Q: How does this starting minibinder sit on its target, an archaeal thioesterase domain-containing protein?

Target: MHKKTMNYRERIQRNGRAANPFFCLMGIDVVSAGDGKAELAMQVRPDMHNGVGWLQGGMLVALADEAMALAIYTQLADGEGIATISESTSFLRGVREGSITAEGRVIRKGRRVAFCEAEVWADNGGERSLLSRTSAAFTVTKETK

Starting design: GLSFDAALRLYRRHRPFFERVARENGVQPFAFFEKLRELAGSDNLSPEEVRRLARRVVAELKQ

Structure prediction before any mutation:
């Protein structure tokens, strides 16, 4: 009997981090996803630092990219996928430790392209600091088999 | 239940508390959020209502 294939959001809901090998690698947890929005969180680890003791900037980009991707998946039809066209990130403040959260959202989704934004925040108890902003475009693809 | 945006407002307003409850009970954050959205009747709750809601969320997820 051929089982119905779960979409990515359903796999996340059922399997947590295990639905995405990169989430396991990075220690990323999904906090929320729906209506073209997604929030991901992770802890900053020392092995993610650059050579001078700050979280390597690519880690912010990676977390933001995954948040935007999941945000798009909340609005995709079955059989649709995405691929990144381009991303542009402004790095506004560094971080060395603690929890960070990426908030991704779809700005506009057409048939072939989705435009997204994300912000990454440090969450250190009471006050949040904005670490980066990303704008991105993704192609929307159809699976042919 | 709440719309996604209303649930998100409720969650963010009490995030440290909800995160602690989920962690202490071994509940995944996304599972907690989805159940919270299902069970909540309003995004503007008193502190006592928030605590009661969190207990209901955990209870339903652990049954």
């Amino acid at each position: 009997m051929h089982k119905k294939t779960m979409n990515y959001r359903e796999r996340i809901q059922r399997n947590g981090r295990a639905a995405n090998p990169f989430f396991c690698l990075m220690g990323i947890d999904v906090v929320s996803a729906g209506d073209g929005k997604a929030e991901l969180a992770m802890q900053v680890r020392p092995d993610m630092h650059n050579g001078v003791g700050w979280l390597q900037g690519g880690m912010l980009v990676a977390l933001a990219d995954e948040a935007m991707a999941l945000a798009i998946y909340t609005q995709l039809a079955d059989g649709e996928g995405i691929a990144t066209i381009s991303e542009s990130t402004s790095f506004l403040r560094g971080v060395r430790e603690g929890s960070i959260t990426a908030e991704g959202r779809v700005i506009r989704k057409g048939r072939r392209v989705a435009f997204c934004e994300a912000e990454v925040w440090a969450d250190n108890g009471g006050e949040r600091s904005l670490l980066s902003r990303t704008s991105a475009a993704f192609t929307v693809t159809k699976e042919t088999k | 239940g709440l719309s996604f945006d209303a649930a998100l407002r409720l969650y963010r307003r009490h995030r440290p508390f909800f995160e602690r409850v989920a962690r202490e009970n071994g509940v995944q954050p996304f599972a907690f959020f989805e159940k919270l959205r299902e069970l909540a009747g309003s995004d503007n709750l008193s502190p006592e209502e928030v605590r009661r809601l969190a207990r209901r969320v955990v209870a339903e997820l652990k049954q």

A: All structures and binding effects here are computed rather than measured. Two binder helices lie mainly against target strands. On helix 1, F4 rests on target S32, A33, G34, D35 and K37, and Y11 on target V31. D5 forms a salt bridge with target K37, R12 with target E39 and E103, and R15 with target E39.

On helix 2, F30 nestles against target I12, Q13, V30, S32 and A33, sharing a backbone hydrogen bond with that V30. F33 leans on target S32.

Q: Does the F4I, R15F mutant gain or lose affinity?

A: It loses much of its predicted affinity, and no reliable pose emerges. Isoleucine may cover the strand less well than a flat ring, and phenylalanine cannot keep the salt bridge to target E39. Either could be responsible.

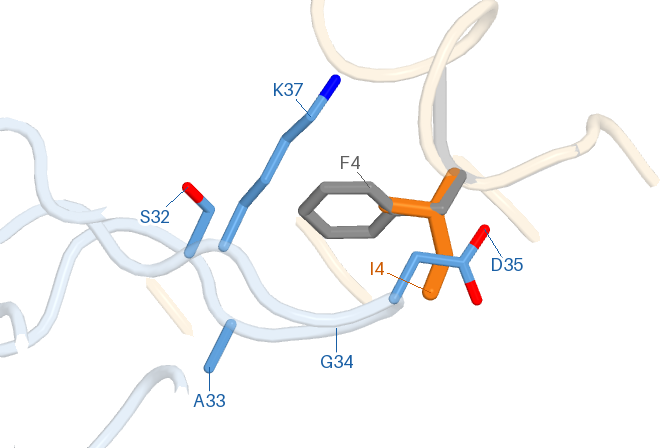
F4I overlaid on the earlier pose near target S32 to D35 and K37, with the old side chain gray, the new orange and target residues blue. These views use one predicted model apiece and draw its polar contacts as dashes; a bond that most other predictions lack is treated as absent in the text.

Q: How does R12A affect the bound state?

A: The modelled complex is strongly destabilised, leaving the binder's placement uncertain. Alanine has neither the reach nor the charge to pair with target E39 and E103, suggesting those bridges are an anchor.

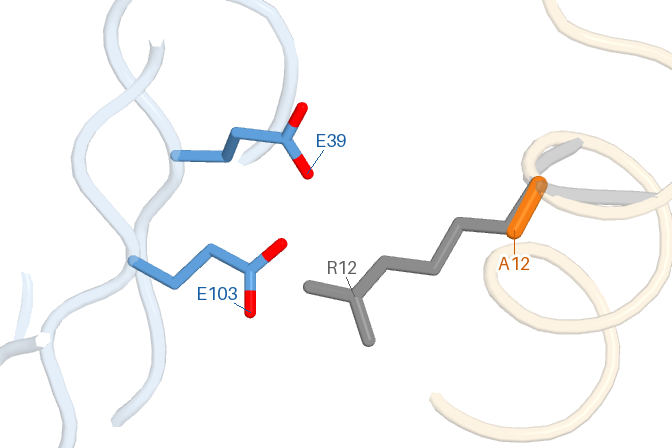
R12A overlaid on the earlier pose, beside target E39 and E103.

Q: True or false: R12V with E34L would favor binding.

A: False; predicted binding is far weaker, with no dependable pose. E34 only grazes target Q13 and A33, so losing the arginine's bridges is the likelier cause.

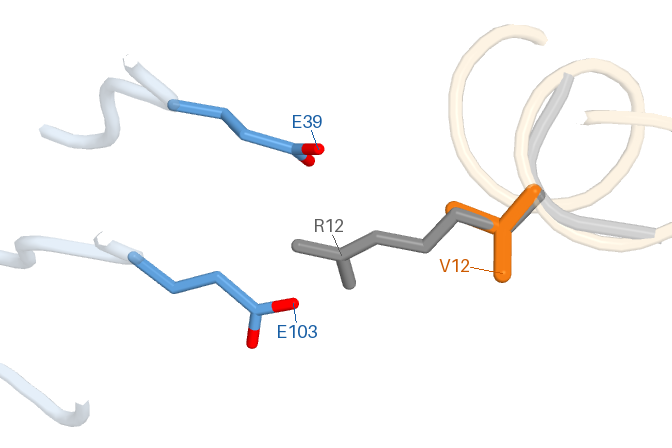
R12V placed on the earlier pose, near target E39 and E103.

Q: Does F4Y raise or lower affinity?

A: It lowers predicted affinity. Tyrosine adds just a hydroxyl, which may be hard to accommodate where the ring meets the target, though the pose is too uncertain to tell.

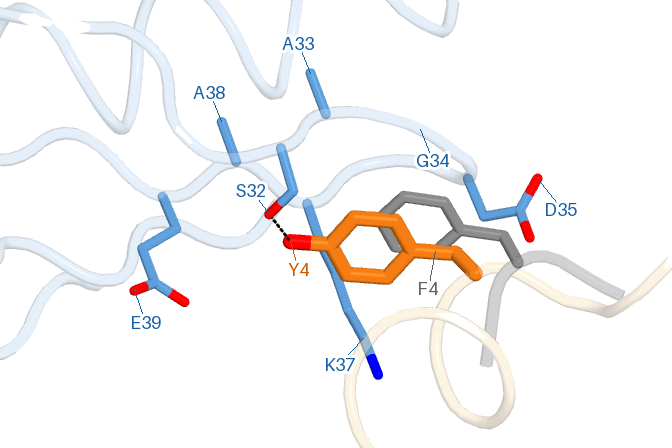
F4Y beside target S32 to D35 and K37 to E39.

Q: What do F4E and F30T do to the complex?

A: They are predicted to destabilise it severely, and no clear arrangement remains. Both helices lose a broadly packed ring, for which a charged or small polar side chain is probably a poor replacement.

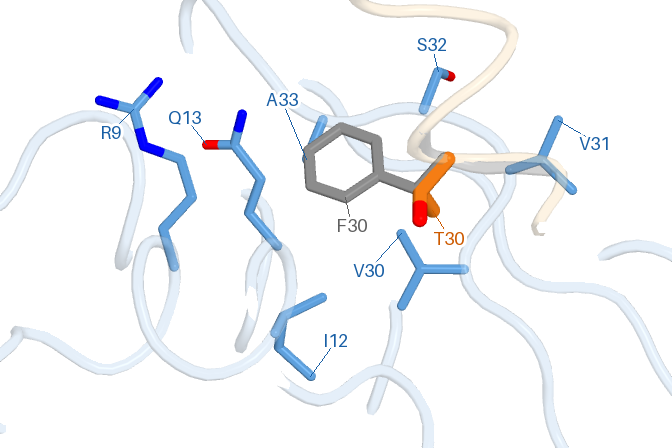
F30T overlaid on the earlier pose, near target I12, Q13 and V30 to A33.

Q: True or false: L8E with A22W would favor binding.

A: True, by prediction, and this mutant becomes the current lead. L8 only brushes target S32 and E39, whereas E8 forms a salt bridge with target K37. W22 lightly touches target D29 and V31, where alanine has no lasting contact.

R12 also packs against target E103, and R15 bridges to it, while nearing the positive target R128. Better charge pairing plausibly helps, but neither substitution can be credited alone.

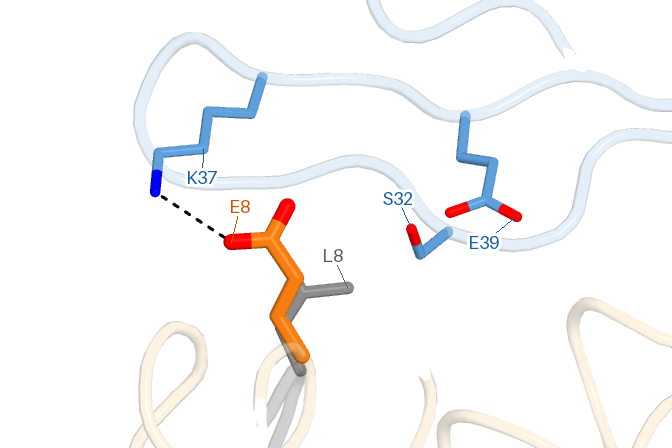
L8E beside target S32, K37 and E39.

Q: Does adding Y11H and E34R gain or lose affinity?

A: Predicted affinity falls below the current lead's. R34 settles against target Q13, but the smaller H11 only skims target V31. F4 loses its packing with target S32, and the new contacts with target E103 disappear, apparently outweighing the gain.

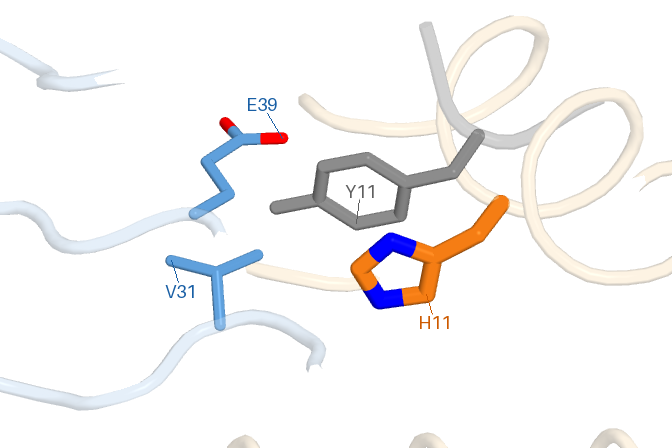
Y11H beside target V31 and E39.

Q: How would you characterise the bound state with F4W and F30L?

A: It is greatly destabilised in the model, without a trustworthy pose. Tryptophan may be too bulky around target G34, while leucine may underfill the space by target Q13 and V30.

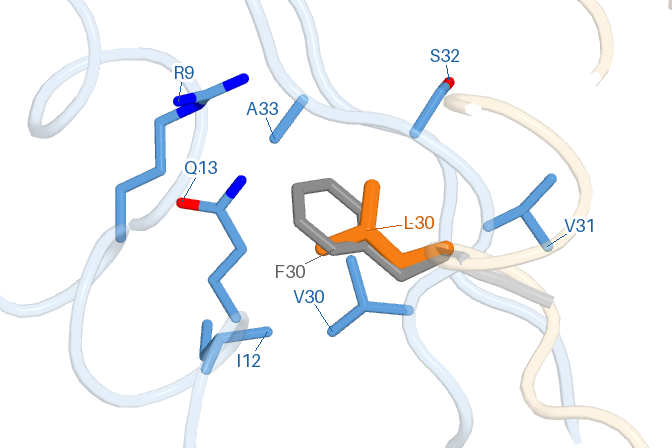
F30L set on the earlier pose, near target I12, Q13 and V30 to A33.

Q: True or false: D5W with R15E would favor binding.

A: False; expected binding drops sharply, and the pose is unresolved. D5's bridge to target K37 is removed, and E15 would probably repel target E39 and E103, the arginine's partners.

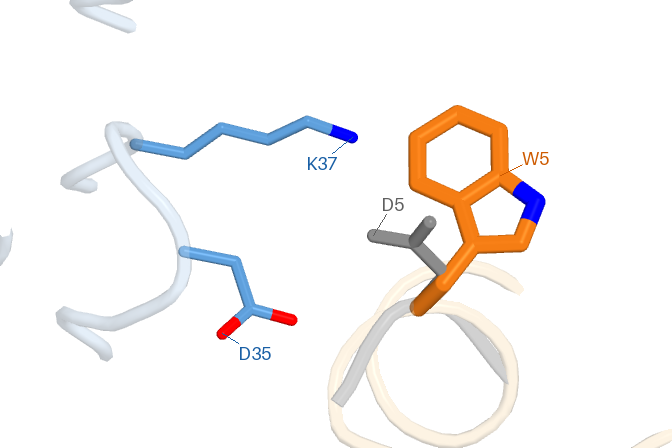
D5W overlaid on the earlier pose, beside target D35 and K37.

Q: Does the Q28N, N44A mutant gain or lose affinity?

A: It gains predicted affinity, so both loop substitutions join the current lead. Q28 has no stable partner, but the shorter N28 hydrogen-bonds to the backbone of target I12 and Q13, although R23 now lies near the like-charged target R17. Position 44 makes no lasting contact either way, making N28 the likelier, though unproven, contributor.

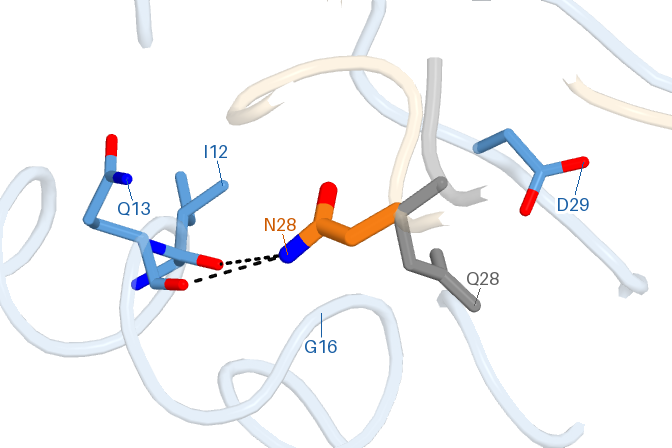
Q28N beside target I12, Q13, G16 and D29.

Q: How do F4H and R15S affect the bound state?

A: Its computed stability falls steeply, with no convincing placement. Histidine is a smaller, more polar ring for F4's packing site, and serine cannot form salt bridges with target E39 and E103. Both may contribute.

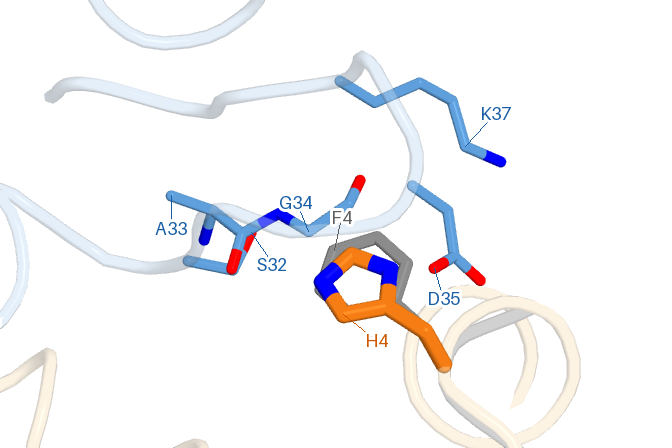
F4H overlaid on the earlier pose, near target S32 to D35 and K37.

Q: True or false: R12D with P16Y would favor binding.

A: False; predicted binding is far poorer, and the binder sits differently. D12 lies against target R112, perhaps repelled from target E39 and E103. Y16 loses proline's faint contact with target D123 and G126.

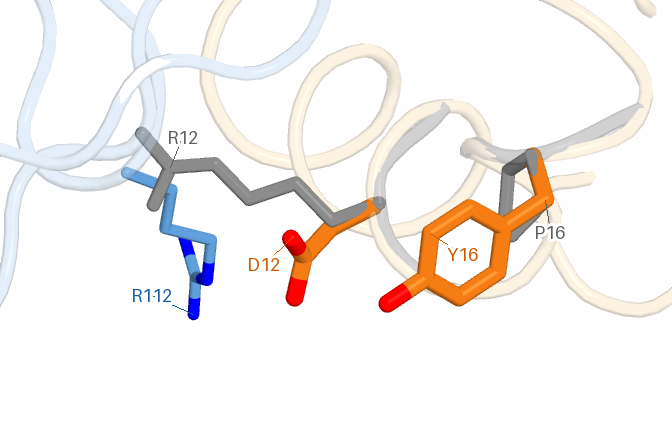
R12D and P16Y with target R112, the old binder overlaid on the new pose.

Q: Does R12E alone gain or lose affinity?

A: It loses predicted affinity. The pose again changes, with E12 against target R112 and V113. Reversing the charge seems incompatible with the arginine's acidic site.

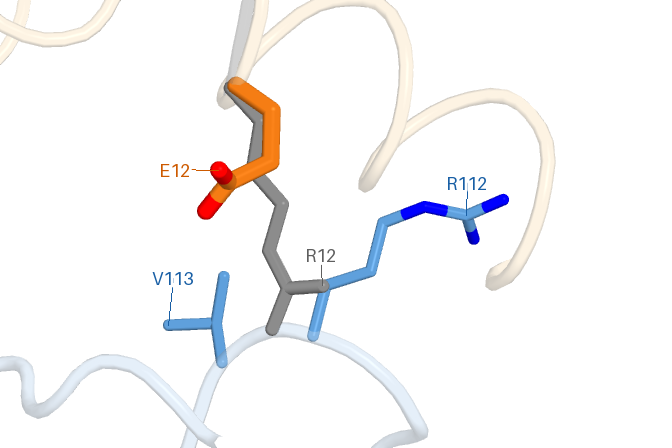
R12E with target R112 and V113, the old binder overlaid on the new pose.

Q: What is the impact of R23N and F30M on the complex?

A: The model has it heavily destabilised and cannot place the binder reliably. In the current lead, R23 bridges to target D29 and rests on target Q43. Asparagine lacks that charge and reach, and flexible methionine may poorly mimic F30's ring.

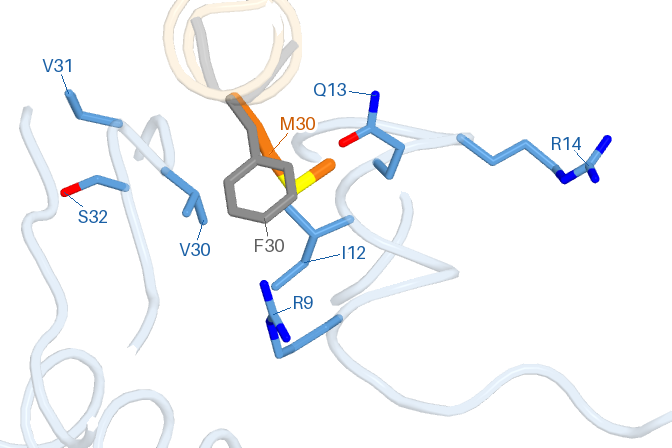
F30M placed on the earlier pose, near target I12, Q13 and V30 to S32.

Q: True or false: R12L with F33D would favor binding.

A: False; it is predicted to disfavor binding strongly, leaving no credible pose. Leucine cannot pair with target E39 and E103, and aspartate puts a charge where a ring covers target S32.

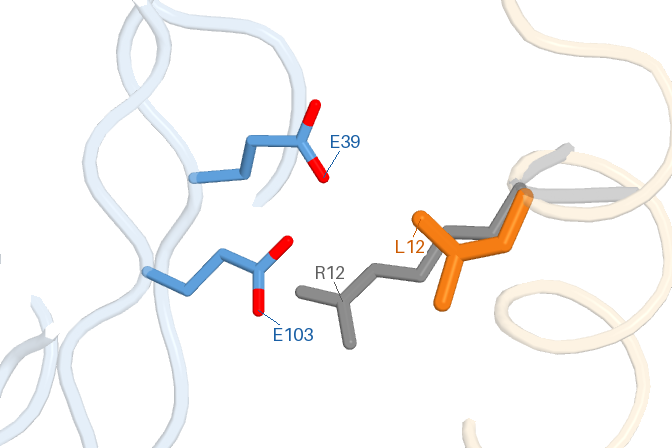
R12L overlaid on the earlier pose, beside target E39 and E103.

Q: Does E24K raise or lower affinity?

A: It raises predicted affinity and is kept in the current lead. Neither side chain contacts the target consistently, so the contacts do not explain the gain.

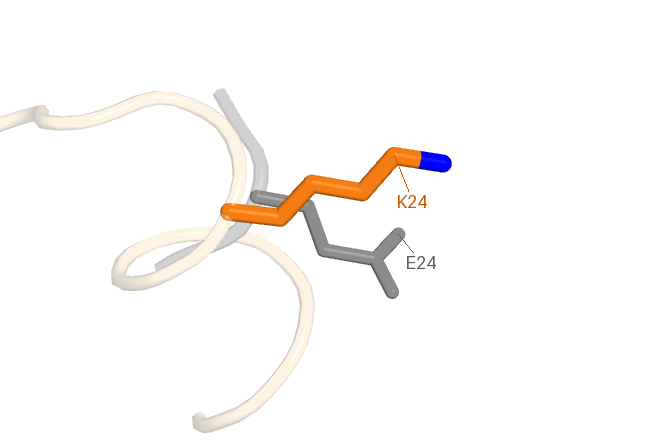
E24K, with no target residue close enough to draw.

Q: How does the bound state respond to F4T and R23Y?

A: It is predicted to be far less stable, with its geometry in doubt. Threonine offers much less packing surface than F4, and tyrosine gives up the salt bridge to target D29.

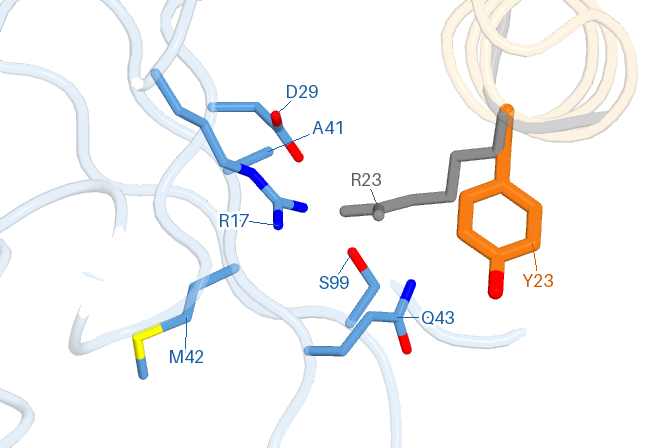
R23Y set on the earlier pose, near target R17, D29, Q43 and S99.

Q: True or false: R23Y with N28V would favor binding.

A: False; computed binding is much weaker. Y23 finds no steady partner, and V28 rests on target G16 but cannot make asparagine's hydrogen bonds. E34 gains packing with target Q13, yet E8's packing with target K37 goes, as do R12's packing and R15's bridge with target E103.

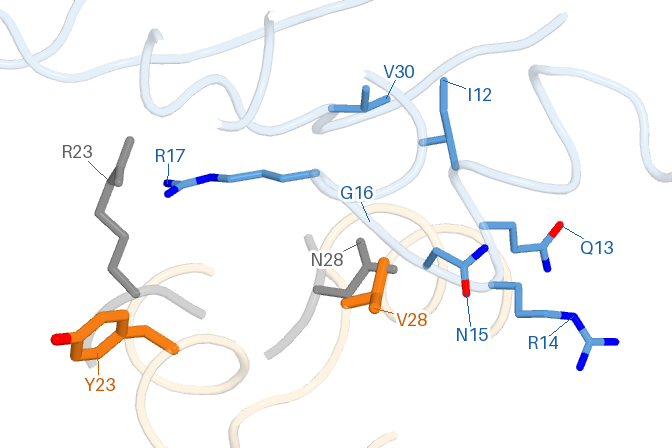
N28V and R23Y near target I12 to R17 and V30.

Q: Which design is best overall?

A: The one carrying L8E, A22W, E24K, Q28N and N44A, predicted to bind far better than the start.

Final design: GLSFDAAERLYRRHRPFFERVWRKNGVNPFAFFEKLRELAGSDALSPEEVRRLARRVVAELKQ

Its confidently modelled interface retains the original anchors. Alongside the E8 and N28 contacts, W22 lies against target D29, P29 rests on target D29 and V31, and E19 hydrogen-bonds to target S99.

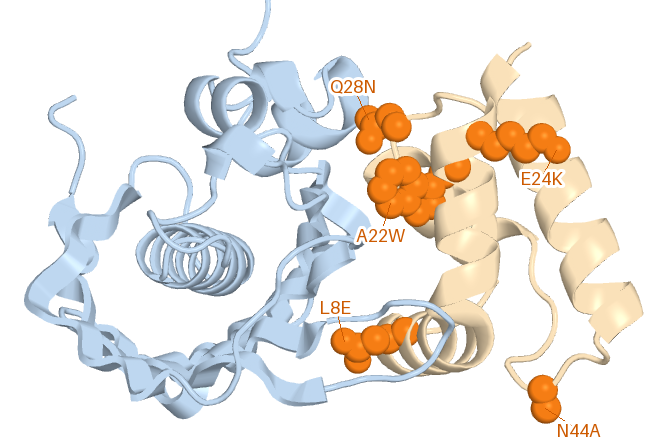
The final complex, target pale blue and binder pale orange, with side chains that differ from the start as orange spheres.

Q: What does this target want from a binder?

A: The predictions favor phenylalanine at binder positions 4 and 30, covering the target stretch from V30 to K37, supported by Y11 and F33. Around these they favor complementary charges: arginines at 12 and 15 for target E39 and E103, arginine at 23 for target D29, and acids at 5 and 8 for target K37. A short amide at 28 suits the backbone of target I12 and Q13, and lysine at 24 helps for unclear reasons.

They disfavor removing or reversing R12's charge, and even the modest change from F4 to tyrosine. Replacing the other interface rings, arginines or N28 also looks costly, though that evidence comes only from paired substitutions.